# Substitutions in a nanobody against a DUF2849 domain-containing protein

The target was a DUF2849 domain-containing protein from Paracoccaceae.

Target sequence: MSRKFIPGVISANDLREGHVVYMNDAGRWVLRLSDAAYLDDPVIAEMWLSIANAQTDRVVGAYLAPATLGPNGPEPAHFREAFRASGPSIEIPGS

Starting nanobody, numbered sequentially rather than by an antibody scheme: QVQLVETGGGLVQAGGSLRLSCATSGFTSNIRFMGWYRQAPGKERELVASISNEGYTIYADSVKGRFTISRDNAKNTISLEMNSLKPDDTAVYYCNIIKRDGGYTNNWGQGTQVTVSS

Here is the predicted structure of the unmutated complex.
């Protein structure tokens, strides 16, 4: 990690149903961004991402999604992440 | 405060085996991950193997099928069984614990040298 690290959460899509999921601090997939583990250290973020990437029978497309820490847990850092956190009912073409 | 002590390093010929152990002492609550990293001269420290509090294991691609991590919660120890060792496995091996205490923190052992001769 030679550049600026951006804190975030592990996000992916459920393999079978396709909805957005987040990894919590127990290593389980949850539906709400606010329940996700907030990862502010690159070594820890890499570890959690490695765990998520090994679960190819549960999720697809795991990545570190930029987030900031708000009073009720992680919050989206970017419009793309806010859109993902709102669920599949958001009508954005081609996303 | 947690302290980590590695044992089991040494010199072994290629194709041989070693078993590393890491004893933990002090406060061991809120552990999320326990594992092994290694660092060869001139290289960055890299993950070798890790096991989560729930027992989920992850291995670096370079060691899959050759190394096995295991954990004994009753004794607060983790072990790394290393088989079919190659000269490229030569490195200092560090025990690591990741804890959750408000945020995530890393705890490192002093390291044990593993040298694999051809």
């Amino acid at each position: 990690m030679s550049r600026k690290f951006i804190p975030g959460v592990i996000s992916a899509n459920d393999l079978r149903e396709g909805h957005v999921v987040y990894m919590n601090d127990a290593g389980r997939w949850v539906l709400r961004l606010s329940d996700a583990a907030y990862l502010d250290d690159p070594v820890i973020a890499e570890m959690w991402l490695s765990i998520a990437n090994a679960q190819t029978d549960r999720v697809v497309g795991a990545y570190l999604a930029p987030a900031t820490l708000g009073p009720n847990g992680p919050e989206p850092a970017h419009f793309r992440e806010a859109f993902r956190a709102s669920g599949p009912s958001i009508e954005i073409p081609g996303s | 405060q947690v302290q980590l002590v590695e044992t089991g390093g040494g010199l072994v010929q290629a194709g041989g085996s070693l078993r590393l152990s890491c004893a933990t002492s002090g406060f061991t609550s809120n552990i999320r991950f326990m594992g092994w990293y290694r660092q060869a001269p001139g290289k960055e420290r890299e993950l070798v193997a890790s096991i989560s509090n729930e027992g989920y294991t992850i291995y670096a691609d370079s060691v899959k099928g050759r190394f096995t991590i295991s954990r004994d919660n009753a004794k607060n120890t983790i072990s790394l069984e290393m088989n079919s060792l190659k000269p490229d496995d030569t490195a200092v091996y560090y025990c690591n614990i990741i804890k959750r205490d408000g945020g995530y923190t890393n705890n490192w052992g002093q390291g044990t040298q593993v040298t694999v001769s051809s």

All structures and outcomes described here were computed, not measured, and real binding may differ.

Step 1. The substitution p.Tyr104Arg was made in the starting design, which served as the first reference. Binder Tyr104, in CDR3, had rested against target Ala37, Leu39, Ile44 and Trp48. The variant's predicted affinity was lower than that of the reference, and it was dropped. It could not be placed reliably on the target, but a charged side chain was probably a poor match for this hydrophobic patch.

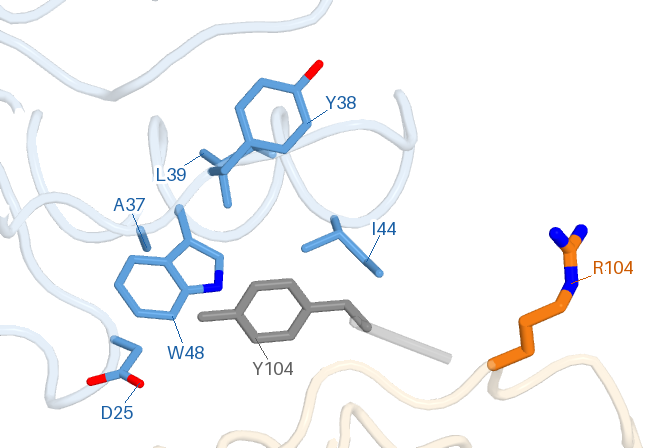
The p.Tyr104Arg variant laid onto the earlier pose, with the old side chain gray, the new one orange and target residues, including Ala37, Leu39, Ile44 and Trp48, blue. Only one of the repeated predictions is pictured each time, with dashes for its possible hydrogen bonds; the text follows the consensus of the predictions, so the two can differ.

Step 2. The same tyrosine, facing the same target patch, was changed by p.Tyr104Val. This gave a worse predicted binder, so the reference stayed. The modelled binding position was uncertain. Valine is hydrophobic but short, which suggested that the patch also needed the reach or broad face of the tyrosine ring.

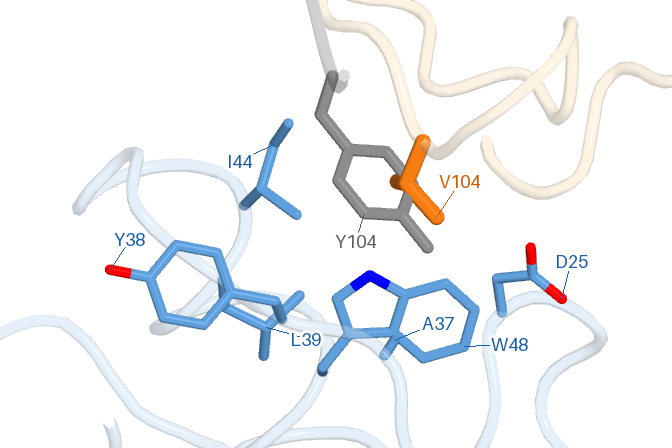
The p.Tyr104Val substitution beside target Ala37, Leu39, Ile44 and Trp48.

Step 3. In CDR2, p.Ser50Lys/p.Glu54Ile replaced binder Ser50, which lay against target Met47, and binder Glu54, which only grazed target Ala26. Carrying both, the binder was predicted to bind less well than the reference and was not kept. No dependable complex emerged. A long, charged lysine may have fitted badly beside the methionine, although the two substitutions were not separated.

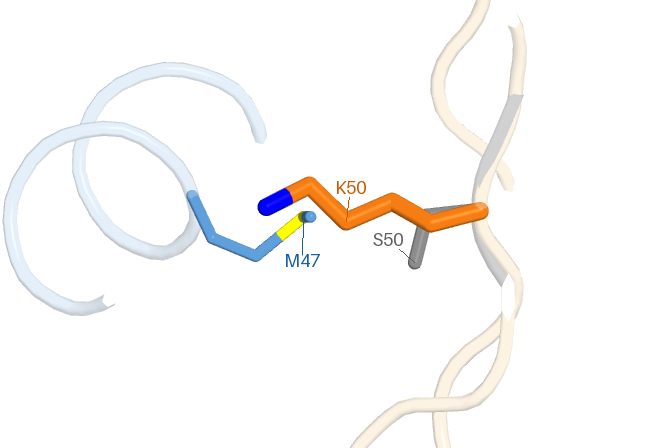
The p.Ser50Lys substitution near target Met47, with the variant laid onto the earlier pose.

Step 4. Three CDR2 residues changed in p.Ser50Glu/p.Tyr56Phe/p.Ile58Gln. Binder Ser50 had touched target Met47, Tyr56 had touched target Ile51, and Ile58 had touched target Ser50 and Ile51. Computed affinity was far lower than that of the reference, which was retained. The new contacts could not be assigned. One possible cause was the arrival of glutamate and glutamine against a largely hydrophobic helix face.

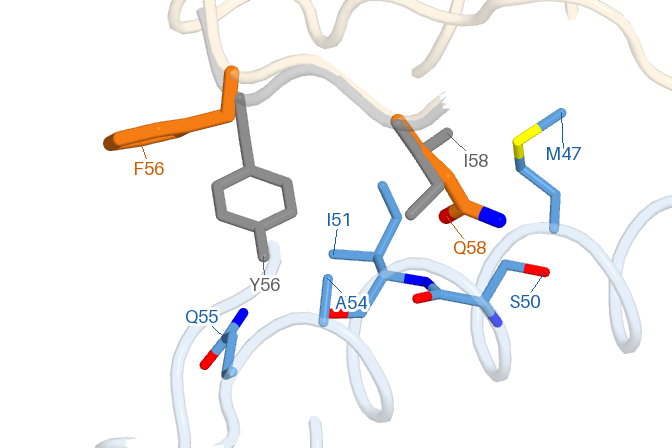
The p.Ile58Gln and p.Tyr56Phe substitutions overlaid on the earlier pose, with target Met47, Ser50, Ile51, Ala54 and Gln55.

Step 5. The set p.Arg32Asp/p.Phe33Ser/p.Tyr104Phe altered CDR1 and CDR3. Binder Arg32 had hydrogen-bonded to the backbone of target Asp25, Phe33 had leaned on target Met47, Trp48 and Ile51, and Tyr104 had covered its hydrophobic patch. The result was a far worse predicted binder, which was discarded. Its placement was unresolved. Losing the ring at position 33 or bringing aspartate near target Asp25 could each have hurt, so the conservative change at 104 could not be judged.

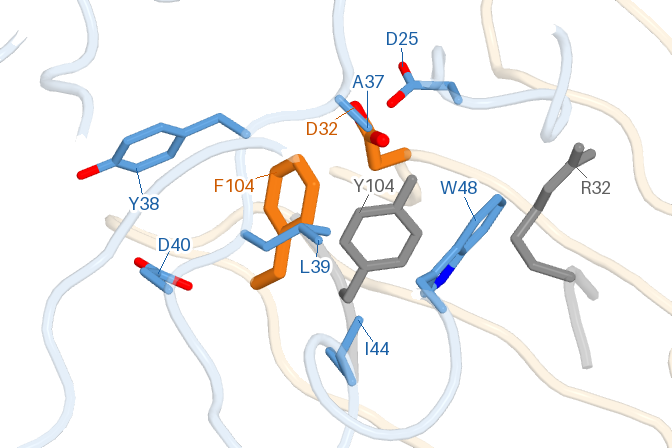
The p.Tyr104Phe and p.Arg32Asp substitutions with target Asp25, Ala37, Leu39, Ile44 and Trp48.

Step 6. In p.Arg32Phe/p.Glu54Leu/p.Tyr56Lys, the replaced binder residues had respectively bonded to the backbone of target Asp25, brushed target Ala26 and contacted target Ile51. With these substitutions, the binder was predicted to be greatly impaired relative to the reference, and it was set aside. The model gave no trustworthy arrangement. A phenylalanine side chain cannot supply the hydrogen bond at position 32, which may have been part of the cost.

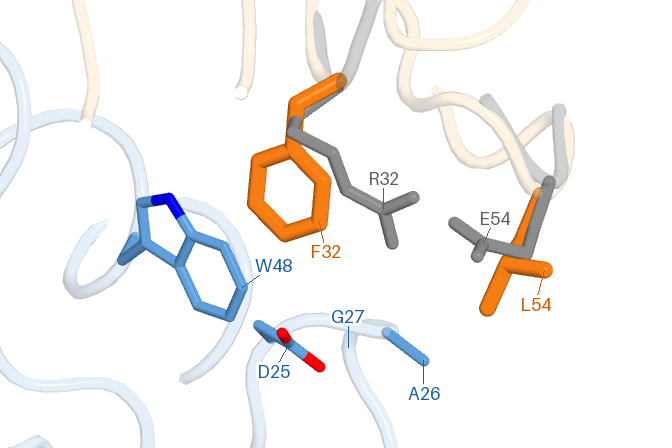
The p.Arg32Phe and p.Glu54Leu substitutions superposed on the earlier pose, with target Asp25, Ala26, Gly27 and Trp48.

Step 7. The pair p.Ser50Met/p.Ile98Asp changed two binder neighbours of target Met47, of which Ile98, in CDR3, had also touched target Ile44. Expected affinity was lower than for the reference, and neither substitution was kept. The binding geometry was unclear. Burying a carboxylate among nonpolar side chains is usually costly and was a plausible cause, though the larger residue at binder position 50 may also have mattered.

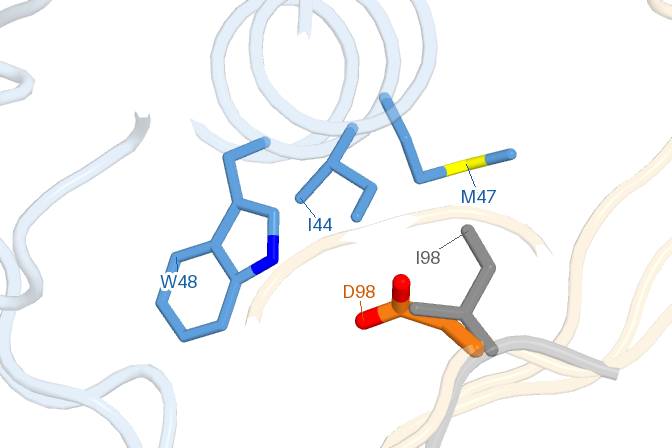
The p.Ile98Asp substitution laid onto the earlier pose beside target Ile44, Met47 and Trp48.

Step 8. All three binder residues replaced in p.Phe33Trp/p.Ser50Lys/p.Ile98Val had bordered target Met47. Phe33 had also reached target Trp48 and Ile51, and Ile98 target Ile44. The combination made a worse binder in the prediction, leaving the reference in place. No reliable contacts were available. Resizing several side chains around one methionine may have spoiled their fit, and the lysine from step 3 was again a suspect.

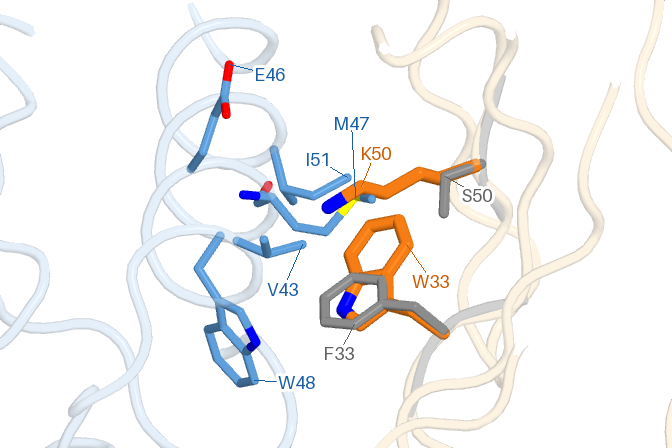
The p.Phe33Trp and p.Ser50Lys substitutions overlaid on the earlier pose, with target Val43, Glu46, Met47, Trp48 and Ile51.

Step 9. With p.Tyr104His, a different ring replaced the binder tyrosine that met target Ala37, Leu39, Ile44 and Trp48. Carrying histidine, the binder was impaired in modelled binding relative to the reference, so tyrosine stayed. The variant had no well-defined position on the target. Taken with steps 1 and 2, this suggested that the patch preferred a side chain both large and mostly nonpolar.

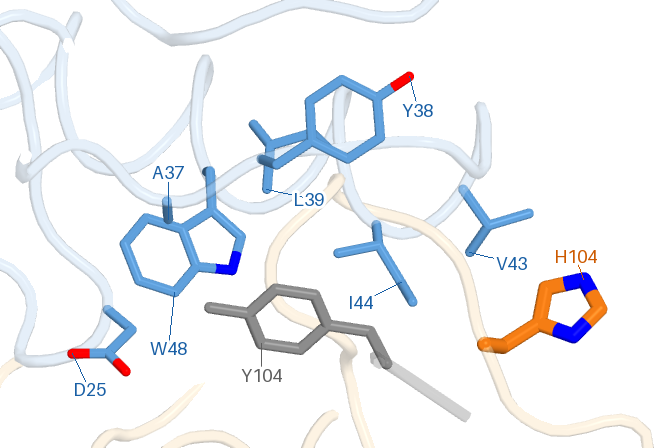
The p.Tyr104His variant superposed on the earlier pose, with target Ala37, Leu39, Ile44 and Trp48.

Step 10. The set p.Arg32Phe/p.Tyr56Arg/p.Ile58Leu replaced the binder's hydrogen-bond partner for the target Asp25 backbone and two residues lying on target Ile51. Predicted affinity fell far below that of the reference, and the variant was dropped. Its complex was too uncertain to interpret. As in step 6, it combined phenylalanine at 32 with a positive charge at 56, and either might have been responsible.

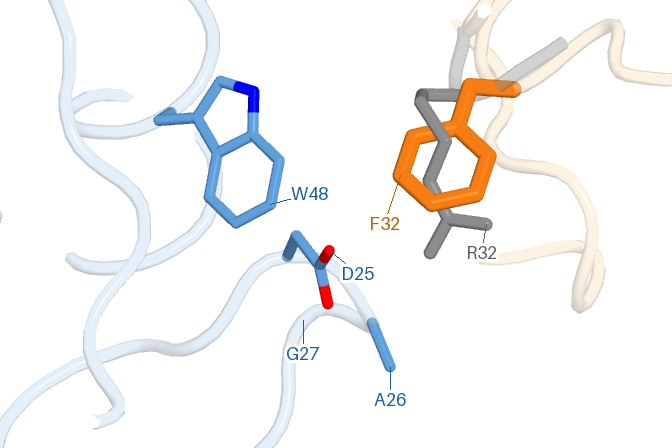
The p.Arg32Phe substitution laid onto the earlier pose, with target Asp25, Ala26, Gly27 and Trp48.

Step 11. The single substitution p.Tyr56Glu put an acidic side chain in place of the CDR2 ring that had rested on target Ile51. It gave a far better predicted binder, which became the reference. Binder Glu56 formed a salt bridge with target Arg58, and the nanobody shifted on the target. Binder Phe33 gained contact with target Gly27, and framework Leu47 with target Ser50 and Ile51. Meanwhile, binder Ser50 left target Met47, and binder Ile58 left target Ser50 and Ile51. The charge pair probably favored this new seating, so the gain may have reflected the whole rearrangement.

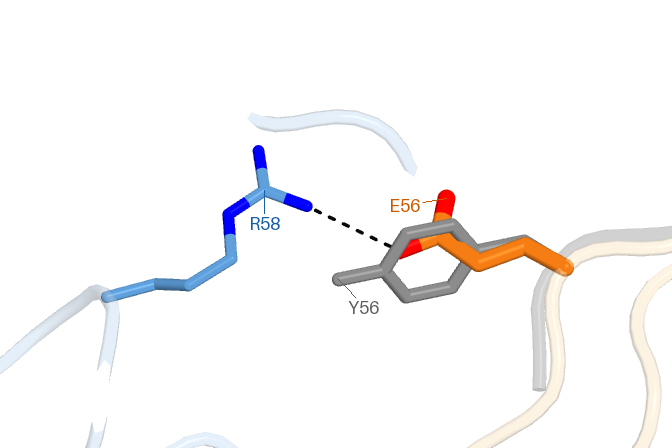
The p.Tyr56Glu substitution and target Arg58, with the old binder laid onto the new pose.

Step 12. On the new reference, p.Phe33Val/p.Ile58Leu/p.Tyr104Lys changed all three CDRs. Binder Phe33 had contacted target Gly27, Trp48 and Ile51, and Ile58 had met target Gln55. Tyr104 had covered its usual patch while hydrogen-bonding to target Asp25. Carrying these substitutions, the binder was expected to be severely impaired relative to the reference and was not retained. It could not be positioned with confidence. Removing both aromatic rings next to target Trp48 was a likely explanation.

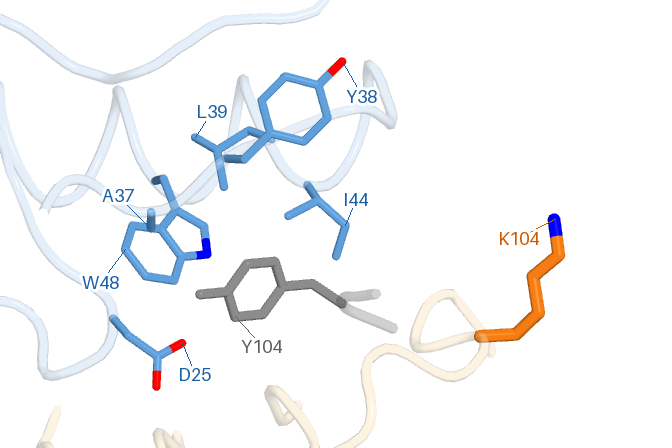
The p.Tyr104Lys substitution overlaid on the earlier pose, with target Asp25, Ala37, Leu39, Ile44 and Trp48.

Step 13. Adjacent CDR2 residues changed in p.Asn53Lys/p.Glu54Asp. Binder Asn53 had made no consistent target contact, while Glu54 had formed a salt bridge with target Arg28. Computed affinity was higher than that of the reference, and both substitutions were carried forward. Binder Asp54 kept the salt bridge, Lys53 just reached target Ala26, and binder Ile58 regained contact with target Ile51. The shorter acid may have seated the loop better, but these small contact changes did not show which substitution helped.

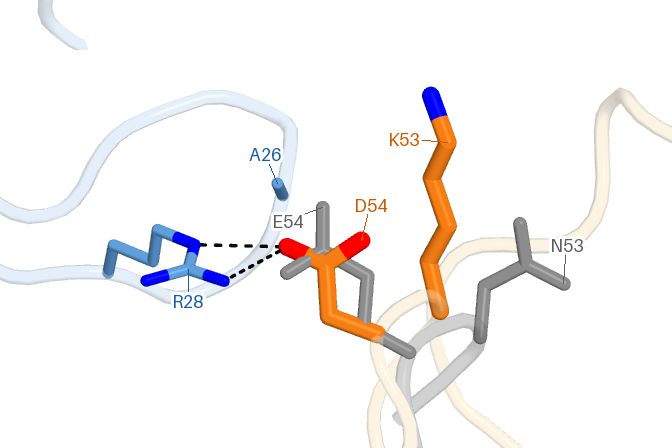
The p.Glu54Asp and p.Asn53Lys substitutions with target Ala26 and Arg28.

Step 14. The pair p.Asp54Arg/p.Asn96Met replaced the binder's salt-bridge partner for target Arg28 and a CDR3 asparagine lying against target Met47. The model rated it a far worse binder, and the reference stood. Binder Met96 still touched target Met47, but Arg54 now put a positive charge against target Arg28, and binder Arg32 lost its hydrogen bond to the target Asp25 backbone. Charge repulsion was the likeliest cause, apparently outweighing new contacts such as a salt bridge from binder Glu56 to target Arg28, although the methionine was not tested alone.

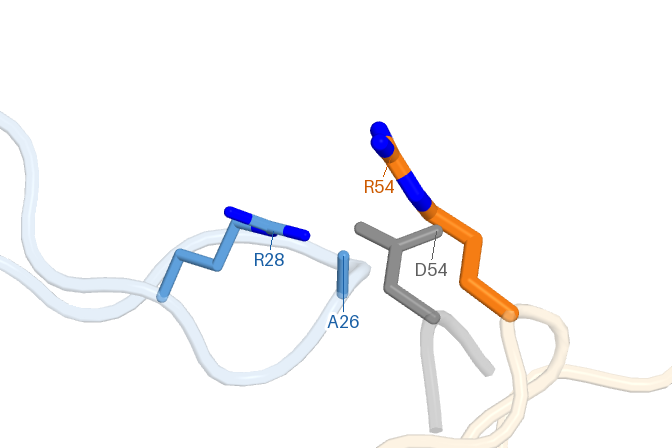
The p.Asp54Arg substitution with target Ala26 and Arg28.

Step 15. The set p.Arg32Asn/p.Glu56Leu/p.Asn106Ala altered one residue in each CDR. Binder Arg32 had held target Asp25 by a backbone hydrogen bond and a salt bridge, Glu56 had paired with target Arg58, and Asn106 had touched target Ile44 and Met47. With all three, the binder was improved in predicted binding and became the reference. Binder Asn32 kept the backbone bond, Leu56 lay against target Gly27 and Arg28, and Ala106 still met target Met47. Binder Phe33 gained contact with target Asp25 and Ala26, and binder Ser52 bonded to the backbone of target Ala26. The salt bridges from binder positions 32, 56 and 100 were lost, as were the hydrogen bond from Tyr104 to target Asp25 and the contact of Asn96 with target Met47. A closer fit along target residues 25 to 28 may have more than compensated, though no single substitution could be credited.

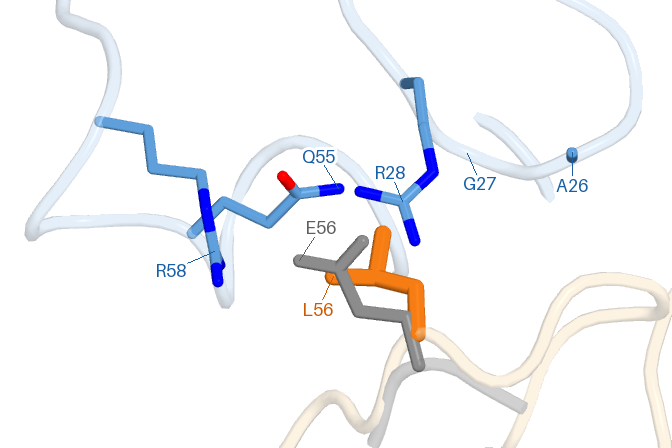
The p.Glu56Leu substitution with target Ala26, Gly27, Arg28, Gln55 and Arg58.

Step 16. The substitution p.Tyr59Phe removed the hydroxyl from a CDR2 residue in marginal contact with target Ala54. Predicted affinity was similar to that of the reference, which was kept. Binder Phe59 made the same faint contact, suggesting that the hydroxyl contributed little at this edge of the interface.

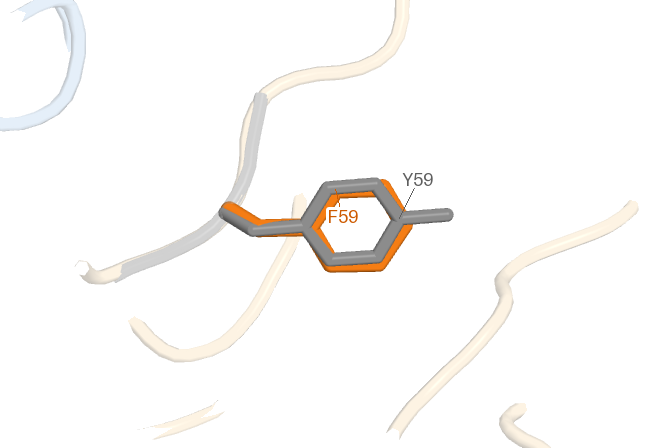
The p.Tyr59Phe substitution, with no target residue near enough to be drawn.

Step 17. In p.Phe33Met, a flexible side chain replaced the CDR1 ring that spanned target Asp25, Ala26, Gly27, Trp48 and Ile51. This made a worse predicted binder, and phenylalanine was retained. Binder Met33 still touched target Ala26, Trp48 and Ile51, but not Asp25 or Gly27. Binder Lys53, Ile58 and Lys64 also lost contacts, although Asn32 gained packing against target Asp25 and Arg100 recovered its salt bridge to that residue. The broad, rigid ring probably bridged the target's loop and helix better than methionine could.

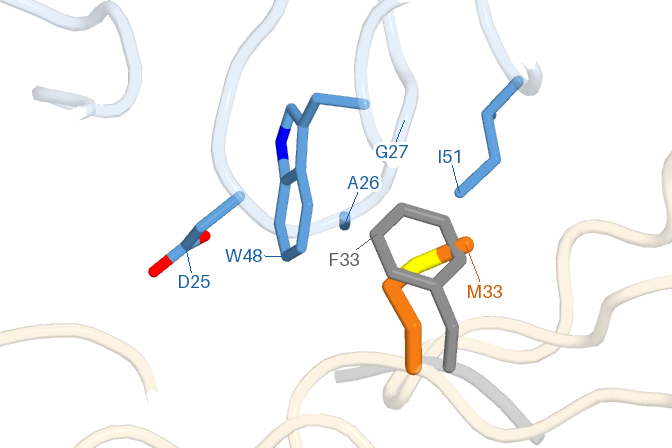
The p.Phe33Met substitution with target Asp25, Ala26, Gly27, Trp48 and Ile51.

The best design overall was the reference from step 15, which was predicted to bind far better than the starting nanobody and had a confidently modelled interface. It differed from the start by p.Arg32Asn/p.Asn53Lys/p.Glu54Asp/p.Tyr56Leu/p.Asn106Ala.

Final sequence: QVQLVETGGGLVQAGGSLRLSCATSGFTSNINFMGWYRQAPGKERELVASISKDGLTIYADSVKGRFTISRDNAKNTISLEMNSLKPDDTAVYYCNIIKRDGGYTANWGQGTQVTVSS

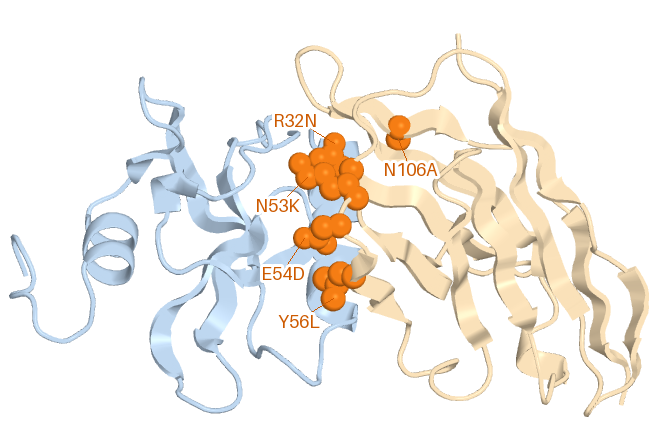
The whole final complex, with the target pale blue, the binder pale orange and the side chains that differ from the start as orange spheres.

Against this target, the predictions favored a binder that covered the hydrophobic helix face and flanked target Trp48 with two large aromatic residues. Binder Phe33 linked that helix to target residues 25 to 27, and binder Tyr104 covered target Ala37, Leu39 and Ile44. Every single substitution tried at either position lowered predicted binding. Around them, binder Tyr37, Ile98, Ala106 and Trp108 gave target Met47 mostly nonpolar surroundings, and binder Leu47 and Ile58 lay on target Ile51.

At the rim, the predictions favored an acid at binder position 54 opposite target Arg28, and a hydrogen-bond donor at position 32 for the backbone of target Asp25. The final model added a salt bridge from binder Lys53 to target Asp25, a hydrogen bond from binder Ser52 to the target Ala26 backbone, and bonds from framework Asp61 and Lys64 to target Thr56. Binder position 56 allowed two solutions: glutamate paired with target Arg58, which gave the one large isolated gain, or leucine against target Gly27 and Arg28, tested only alongside other substitutions.

The predictions argued against smaller or charged side chains at binder position 104 and against losing the ring at 33. Less firmly, because the evidence came from combined substitutions, they also disfavored a positive charge at 54 or 56, phenylalanine or aspartate at 32, and charged residues at 50 or 98 beside target Met47.